Q: What is the target?

A: It is an antibiotic biosynthesis monooxygenase from Pseudomonadota, possibly just one domain of it. The binder is a nanobody.

Q: Here is the target sequence: MVKVIAVLTAQEGHEEKLFEALKSVIEPTRAEPGCFHYDLYRDPKTPTRFVFDEAWESAEHLAAHARSAHLTAMREATKDILASREVFVLDRAS

And here is the starting nanobody: QVQLVESGGGLVRPGGSLRLSCAASGSIASMLSMGWYRQAPGKQRELVARIFIGGIIDYADSVKGRFTISRDNAKNAVYLQMNSLKPEDTAVYYCNALDLLAPNGDYWGQGTQVTVSS

This is the structural model for those sequences.
């Protein structure tokens, strides 16, 4: 199992546009081979911050996801409205 | 943007060795994977080896036991040690970086030619 936390920060004023783009990949991603879960969170204290909580069967499945048509389209649609992004690939510690 | 530049290709006899290097213009520490692909004339580009950010390494069956991939995040570099080279290994070898959130997803180098011939 490969655990992923992805943190995406919208540029100020673009929070809702980013949110719509991120929502668009949820159902296609959940349908991918090896997707255990794929959940989007918003930070109520910092409205520009969004978090994906993901789990994948293998690193190969995660690599296929990174190259998927829906993720490619989302990245293109959001390239000019992101302030920052950070991706963590994690081992379970407990 | 990250630019990738391959080096170390050349002409070698069967059974010989080469070491390919890929220099990145920026940090590779956050890349989901770094890898080597190859393309022979008239064939599709195929995976040779890749190393994921978590340390998992994936090799094509045809190169297992002969090729070794490694990465050095401090130098922003990825290497492919190729031993026991065969004529079938003749191809252009491309460095690849996969970024989960970059607009294009992938960065590719220009390629370096490897020719295995007697």
């Amino acid at each position: 199992m490969v655990k992923v936390i992805a943190v995406l920060t919208a540029q100020e004023g673009h929070e809702e546009k980013l949110f719509e783009a991120l929502k668009s990949v949820i159902e296609p991603t959940r349908a991918e081979p090896g997707c255990f879960h794929y959940d989007l969170y918003r930070d109520p204290k910092t409205p520009t911050r969004f978090v994906f909580d993901e789990a994948w069967e293998s690193a190969e499945h995660l690599a296929a996801h990174a190259r998927s048509a829906h993720l490619t389209a989302m990245r293109e649609a959001t390239k000019d409205i992101l302030a920052s992004r950070e991706v963590f690939v994690l081992d379970r510690a407990s | 943007q990250v630019q990738l530049v391959e080096s170390g290709g050349g002409l070698v006899r069967p059974g010989g060795s080469l070491r390919l290097s890929c220099a990145a213009s920026g940090s590779i520490a956050s890349m989901l994977s770094m890898g080597w692909y190859r393309q022979a004339p008239g064939k599709q580009r195929e995976l040779v080896a890749r190393i994921f950010i978590g340390g998992i390494i994936d090799y094509a069956d045809s190169v297992k036991g002969r090729f070794t991939i490694s990465r050095d995040n401090a130098k922003n570099a990825v290497y492919l040690q190729m031993n026991s080279l065969k004529p079938e290994d003749t191809a252009v070898y491309y460095c690849n970086a996969l970024d989960l959130l970059a607009p294009n997803g992938d960065y590719w180098g220009q390629g370096t030619q490897v020719t295995v011939s007697s």

Where do they meet?

A: Numbering each chain sequentially, the site spans a helical surface of the target, including A59, E60, L62, A63, A66, R67 and R75, and a strand from R85 to V89. All structures and effects on binding described here come from computation, not from measurement.

Q: What does the substitution F52H do in the nanobody's CDR2?

A: F52 rests on the target's A59 and A63. With histidine, the modelled interaction gets weaker, and no reliable pose emerges. A polar ring may suit these alanines poorly. The starting design stays.

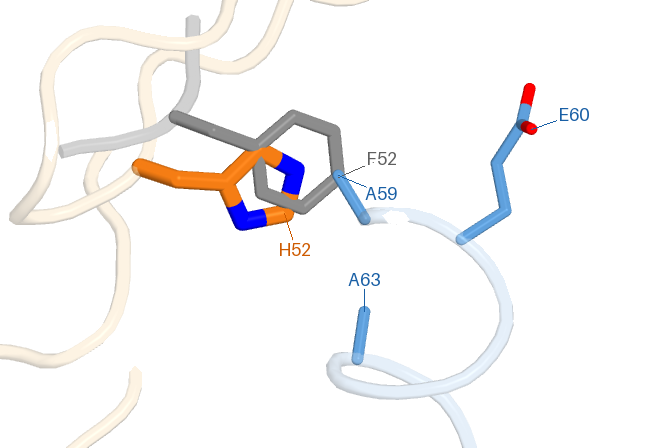
F52H near the target's A59, E60 and A63, with the old side chain gray, the new one orange and target residues blue. These views use one predicted model apiece and draw its polar contacts as dashes; the description keeps to bonds found in a majority of the models.

Q: What about L101N, in CDR3?

A: L101 lies against the target's L8, R85 and V87. The variant is predicted to bind more tightly and becomes the best design so far. N101 still touches V87 and hydrogen-bonds to its backbone, which leucine's side chain cannot do. That bond plausibly outweighs the lost packing, although contacts also shift elsewhere.

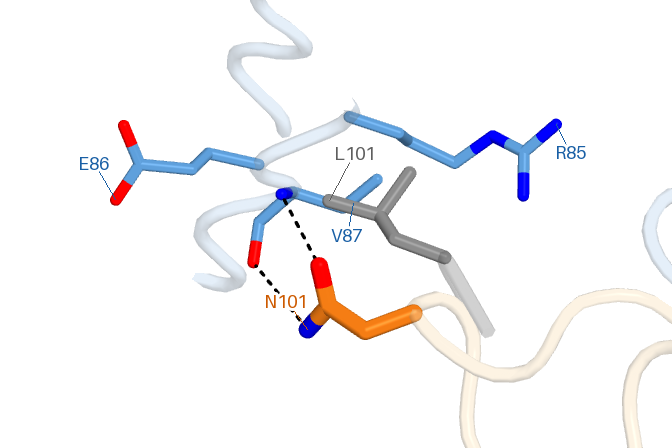
L101N beside the target's R85, E86 and V87, with the old binder laid onto the new pose.

Q: With N101 in place, how does F52L fare?

A: The nanobody's F52 now sits on the target's A59 and E60. Predicted binding is about the same, so F52 stays. Leucine covers the same pair, suggesting that this spot needs a nonpolar surface more than an aromatic ring.

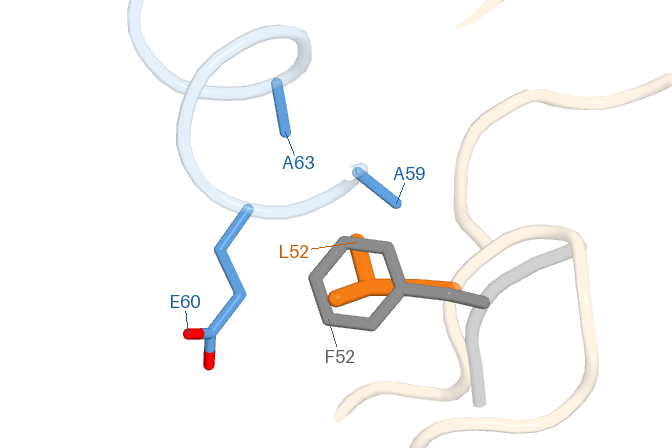
F52L with the target's A59, E60 and A63.

Q: And L32Y, in CDR1?

A: L32 contacts the target's A59, L62 and A63. The modelled interaction hardly changes, and leucine is retained. Tyrosine keeps those contacts, reaches V89 and hydrogen-bonds to the A59 backbone. However, the nanobody's N101 stops packing against V87, so gains and losses may cancel.

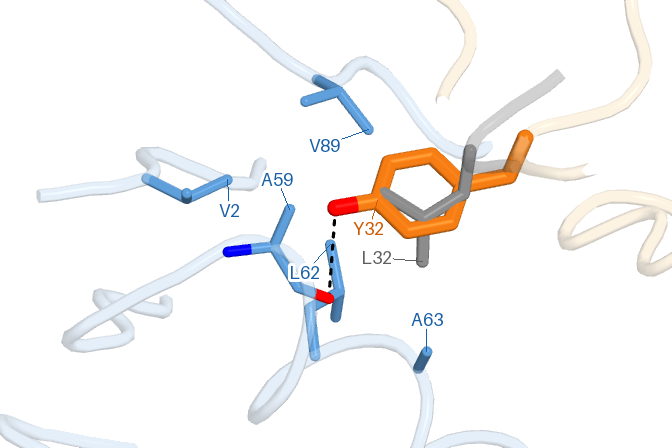
L32Y among the target's V2, A59, L62, A63 and V89.

Q: What happens with N101H?

A: N101 touches the target's V87 and bonds to its backbone. The variant is a poorer predicted binder and is set aside. Its placement is uncertain, but histidine's rigid ring may be unable to reproduce the amide's bonding geometry.

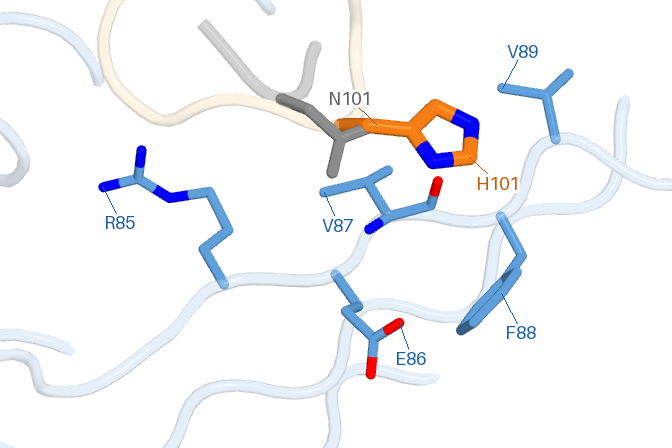
N101H by the target's R85 to V89, with the variant laid onto the earlier design's pose.

Q: What does P103G do in the same loop?

A: P103 only grazes the target's R75 and R85. Predicted binding is essentially unchanged, and proline stays. Glycine is just as marginal a contact, so this position seems to contribute little.

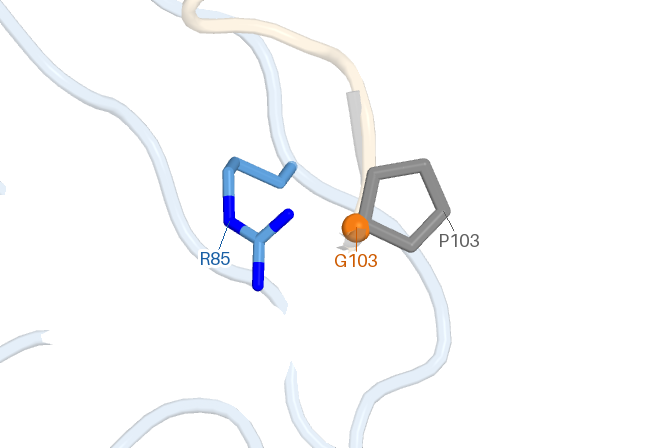
P103G near the target's R85.

Q: How about L98E, also in CDR3?

A: L98 lies against the target's A63 and R67. The variant is predicted to bind more weakly and is dropped. E98 forms a salt bridge with R67, but the A63 packing disappears, as do the hydrogen bonds from the nanobody's Y37 and N96 to R67. The new bridge probably displaces more than it supplies.

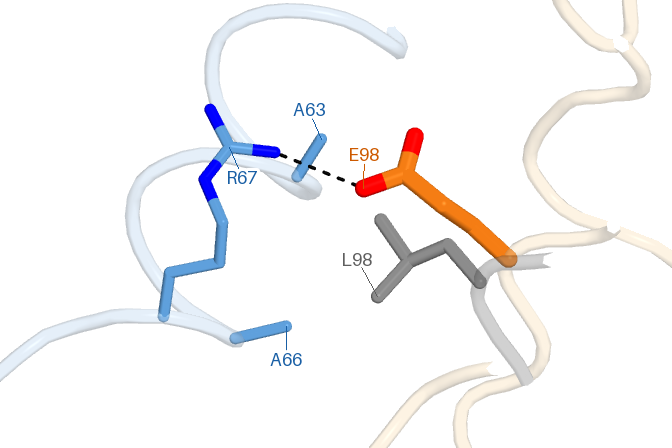
L98E with the target's A63, A66 and R67.

Q: What comes of N101T?

A: This replaces the amide that bonds to the target's V87 backbone. The modelled interaction gets weaker, so asparagine remains. Threonine only brushes R85 and V87, and its hydroxyl probably cannot reach far enough to make the bond.

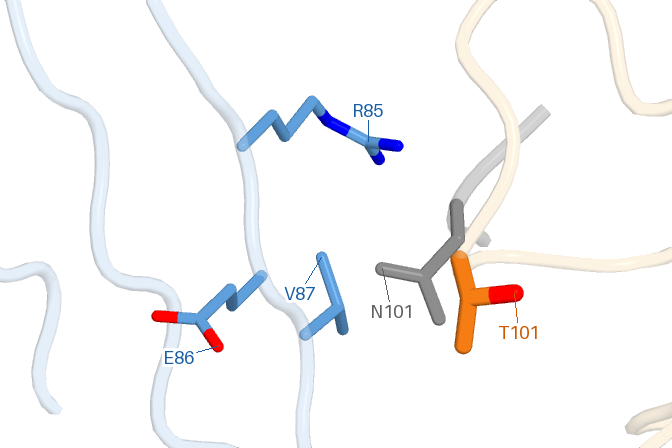
N101T beside the target's R85, E86 and V87.

Q: And L100I, next door?

A: L100 nestles against the target's L62 and V87. Isoleucine gives a poorer predicted binder, with no dependable pose, and is not kept. It is equally hydrophobic but branches closer to the backbone, so shape may matter here.

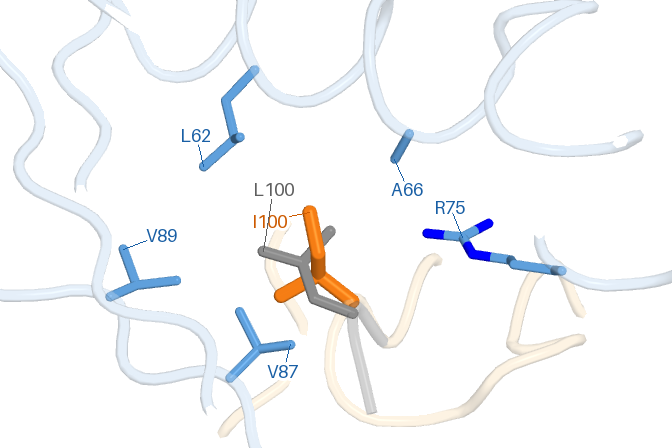
L100I among the target's L62, A66, R75, V87 and V89.

Q: What does N96D change in CDR3?

A: N96 hydrogen-bonds to the target's R67. Predicted binding stays level, and N96 is retained. Aspartate turns the contact into a salt bridge, but the cost of stripping water from a charge may offset that gain.

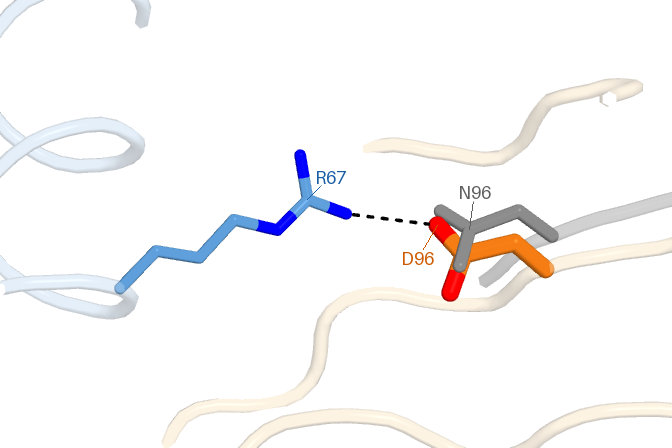
N96D with the target's R67.

Q: What about G54D, in CDR2?

A: G54 has no consistent contact with the target. With aspartate, the modelled interaction gets stronger, making this the best design so far. D54 hydrogen-bonds to the backbone of the target's A59. That residue lies at the start of a helix, where free backbone NH groups often welcome a carboxylate, a likely reason for the gain.

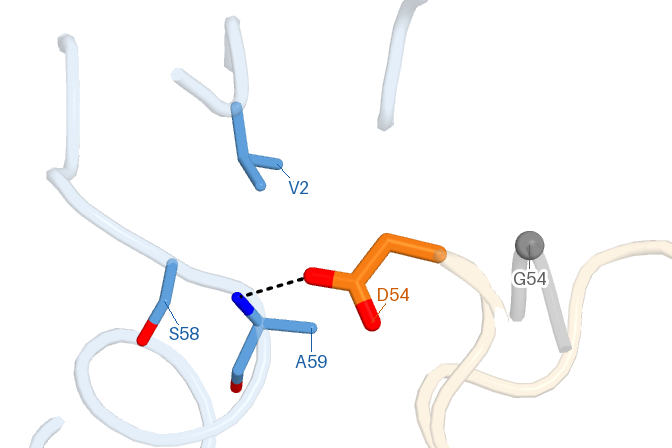
G54D near the target's V2, S58 and A59.

Q: On the design carrying N101 and D54, what does D106S do?

A: D106, in CDR3, forms a salt bridge with the target's R67. The variant is predicted to bind more weakly and is discarded. Serine makes no lasting target contact, and the nanobody's L98 also loses its packing on R67. The acid may help hold the arginine in position.

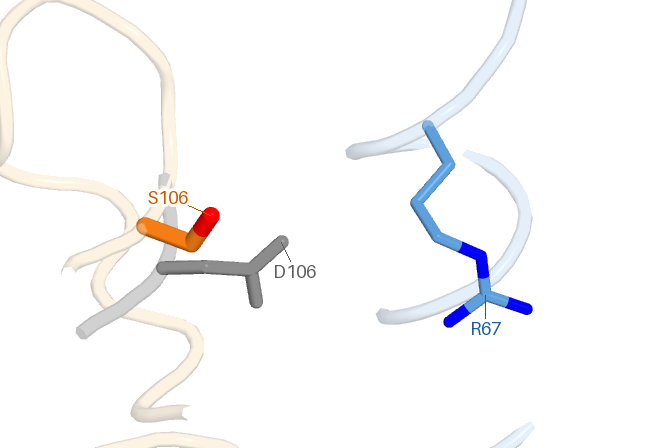
D106S with the target's R67.

Q: And D106N?

A: It alters the same salt bridge to R67, keeping the shape but removing the charge. The result is a poorer predicted binder, so D106 stays. Asparagine scarcely reaches R67, and L98 again loses that contact. Together with serine, this points to the charge as what counts.

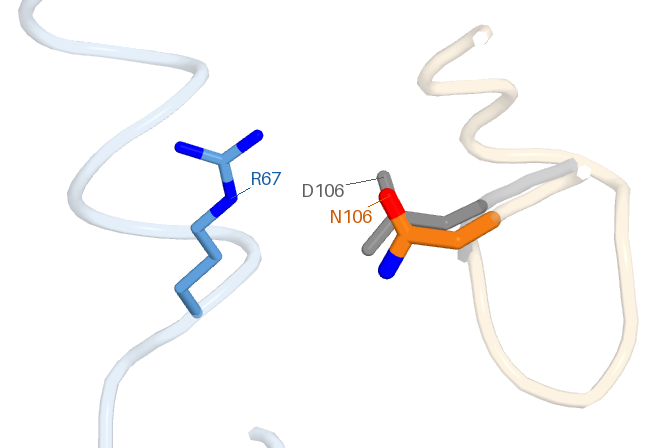
D106N with the target's R67.

Q: How does L100Q fare?

A: The nanobody's L100 packs against the target's L62 and V87, while its backbone bonds to R75. The modelled interaction gets much weaker, and leucine stays. Q100 keeps V87 but loses L62, and its backbone bonds to R85 instead. Given the isoleucine result, this patch seems to need both leucine's nonpolar character and its shape.

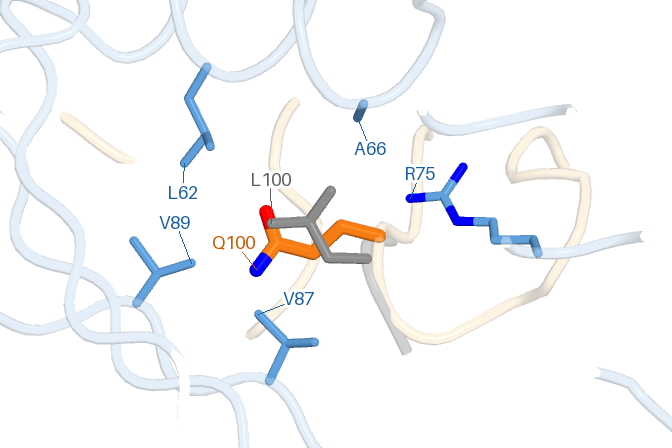
L100Q among the target's L62, A66, R75, V87 and V89.

Q: What about L32W?

A: The nanobody's L32 sits against the target's A59, L62 and A63. The variant is predicted to bind far more weakly and is dropped. Tryptophan reaches V89 but gives up A63, and the nanobody's L98 comes off R67. Since tyrosine is tolerated, the broader double ring may be too bulky, though the contacts hardly explain so large a loss.

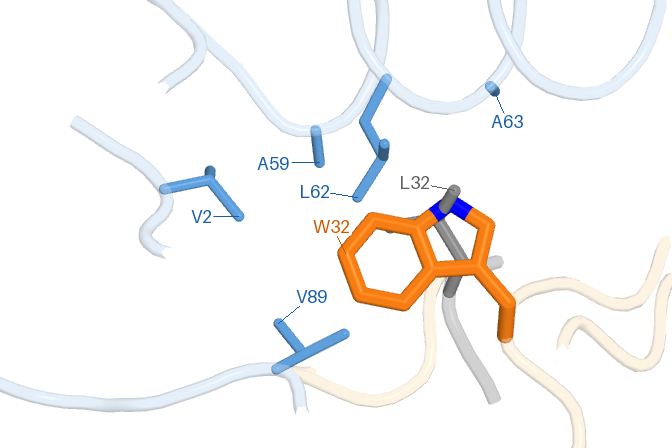
L32W among the target's V2, A59, L62, A63 and V89.

Q: And N101W?

A: Again the starting point is the amide bonded to the target's V87 backbone. Predicted binding is about the same, so N101 is kept. Tryptophan packs against the target's L8, L22, F52, M74, R75, L82, R85 and V87, and its backbone bonds to R85. This burial may just repay the loss of the V87 bond and of other contacts, including those of the nanobody's L32 with A59 and A63.

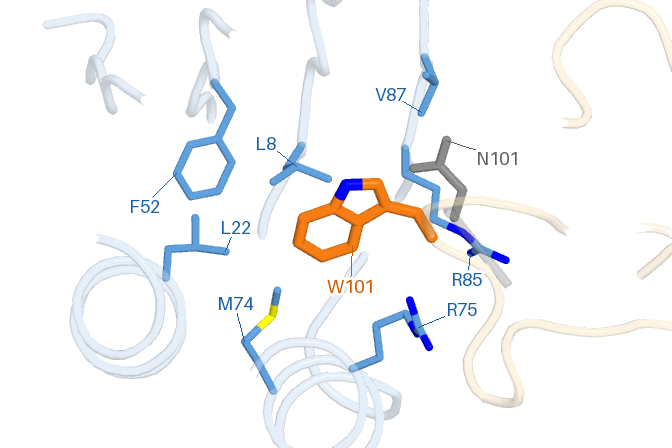
N101W among the target's L8, L22, F52, M74, R75, R85 and V87, with the old binder laid onto the new pose.

Q: What does D54N do?

A: The nanobody's D54 bonds to the backbone of the target's A59. With asparagine, the modelled interaction gets weaker, so aspartate remains. N54 loses the bond and only skims A59, supporting the idea that this helix end prefers a negative charge.

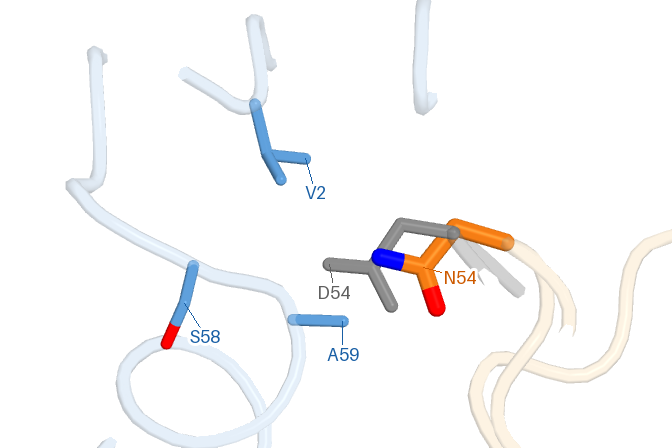
D54N near the target's V2, S58 and A59.

Q: What about S33D, in CDR1?

A: S33 makes no sustained contact with the target. The variant is a better predicted binder and becomes the best design so far. D33 forms a salt bridge with the target's R67. Meanwhile, the nanobody's S30 bonds to the V87 backbone, and its L32 trades A59 for V89. Unlike L98E, this substitution adds an acid without sacrificing a packing side chain, which may explain the difference.

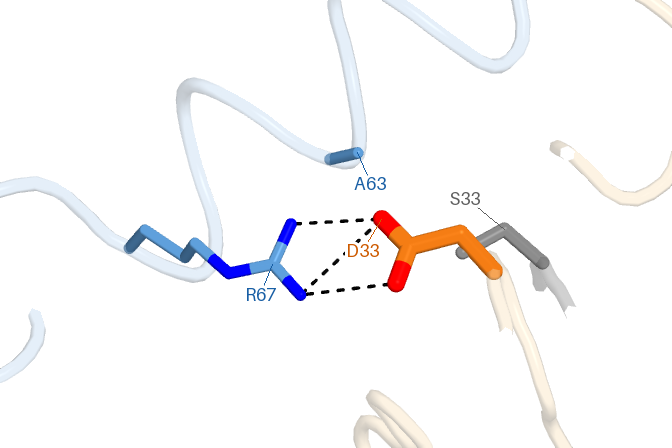
S33D with the target's A63 and R67.

Q: Which design is best overall?

A: The one combining L101N, G54D and S33D, which is predicted to bind far more tightly than the start and has a confidently modelled interface.

Its sequence is: QVQLVESGGGLVRPGGSLRLSCAASGSIASMLDMGWYRQAPGKQRELVARIFIDGIIDYADSVKGRFTISRDNAKNAVYLQMNSLKPEDTAVYYCNALDLNAPNGDYWGQGTQVTVSS

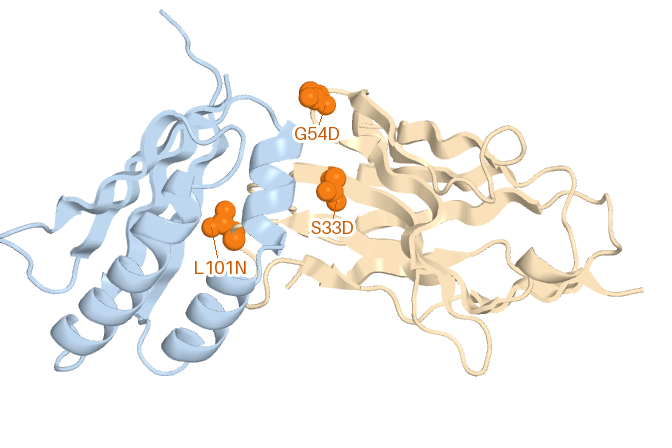
The whole final complex, with the target pale blue, the binder pale orange and side chains that differ from the start as orange spheres.

Q: What does this target want from a binder?

A: The predictions favor a nonpolar core with well-placed polar groups around it. The nanobody's L32, L98 and L100 cover the target's L62, A63, A66, V87 and V89, while phenylalanine or leucine serves at position 52. The target's V87 backbone takes hydrogen bonds from the nanobody's N101 and S30, with tryptophan at 101 a comparable alternative that relies on packing.

The predictions also favor aspartate at nanobody position 54, by the target's A59, although in the final model it packs there instead of hydrogen-bonding and lies near the like-charged E60. The target's R67 suits D33, alongside asparagine or aspartate at 96. D106 is worth keeping on the evidence of its variants, though its salt bridge is not among the final model's contacts.

They disfavor polar replacements at nanobody positions 52, 98 and 100, isoleucine at 100, tryptophan at 32, histidine or threonine at 101, and removing the charge at 54 or 106. An added contact appears to help only when it does not cost the ones already there.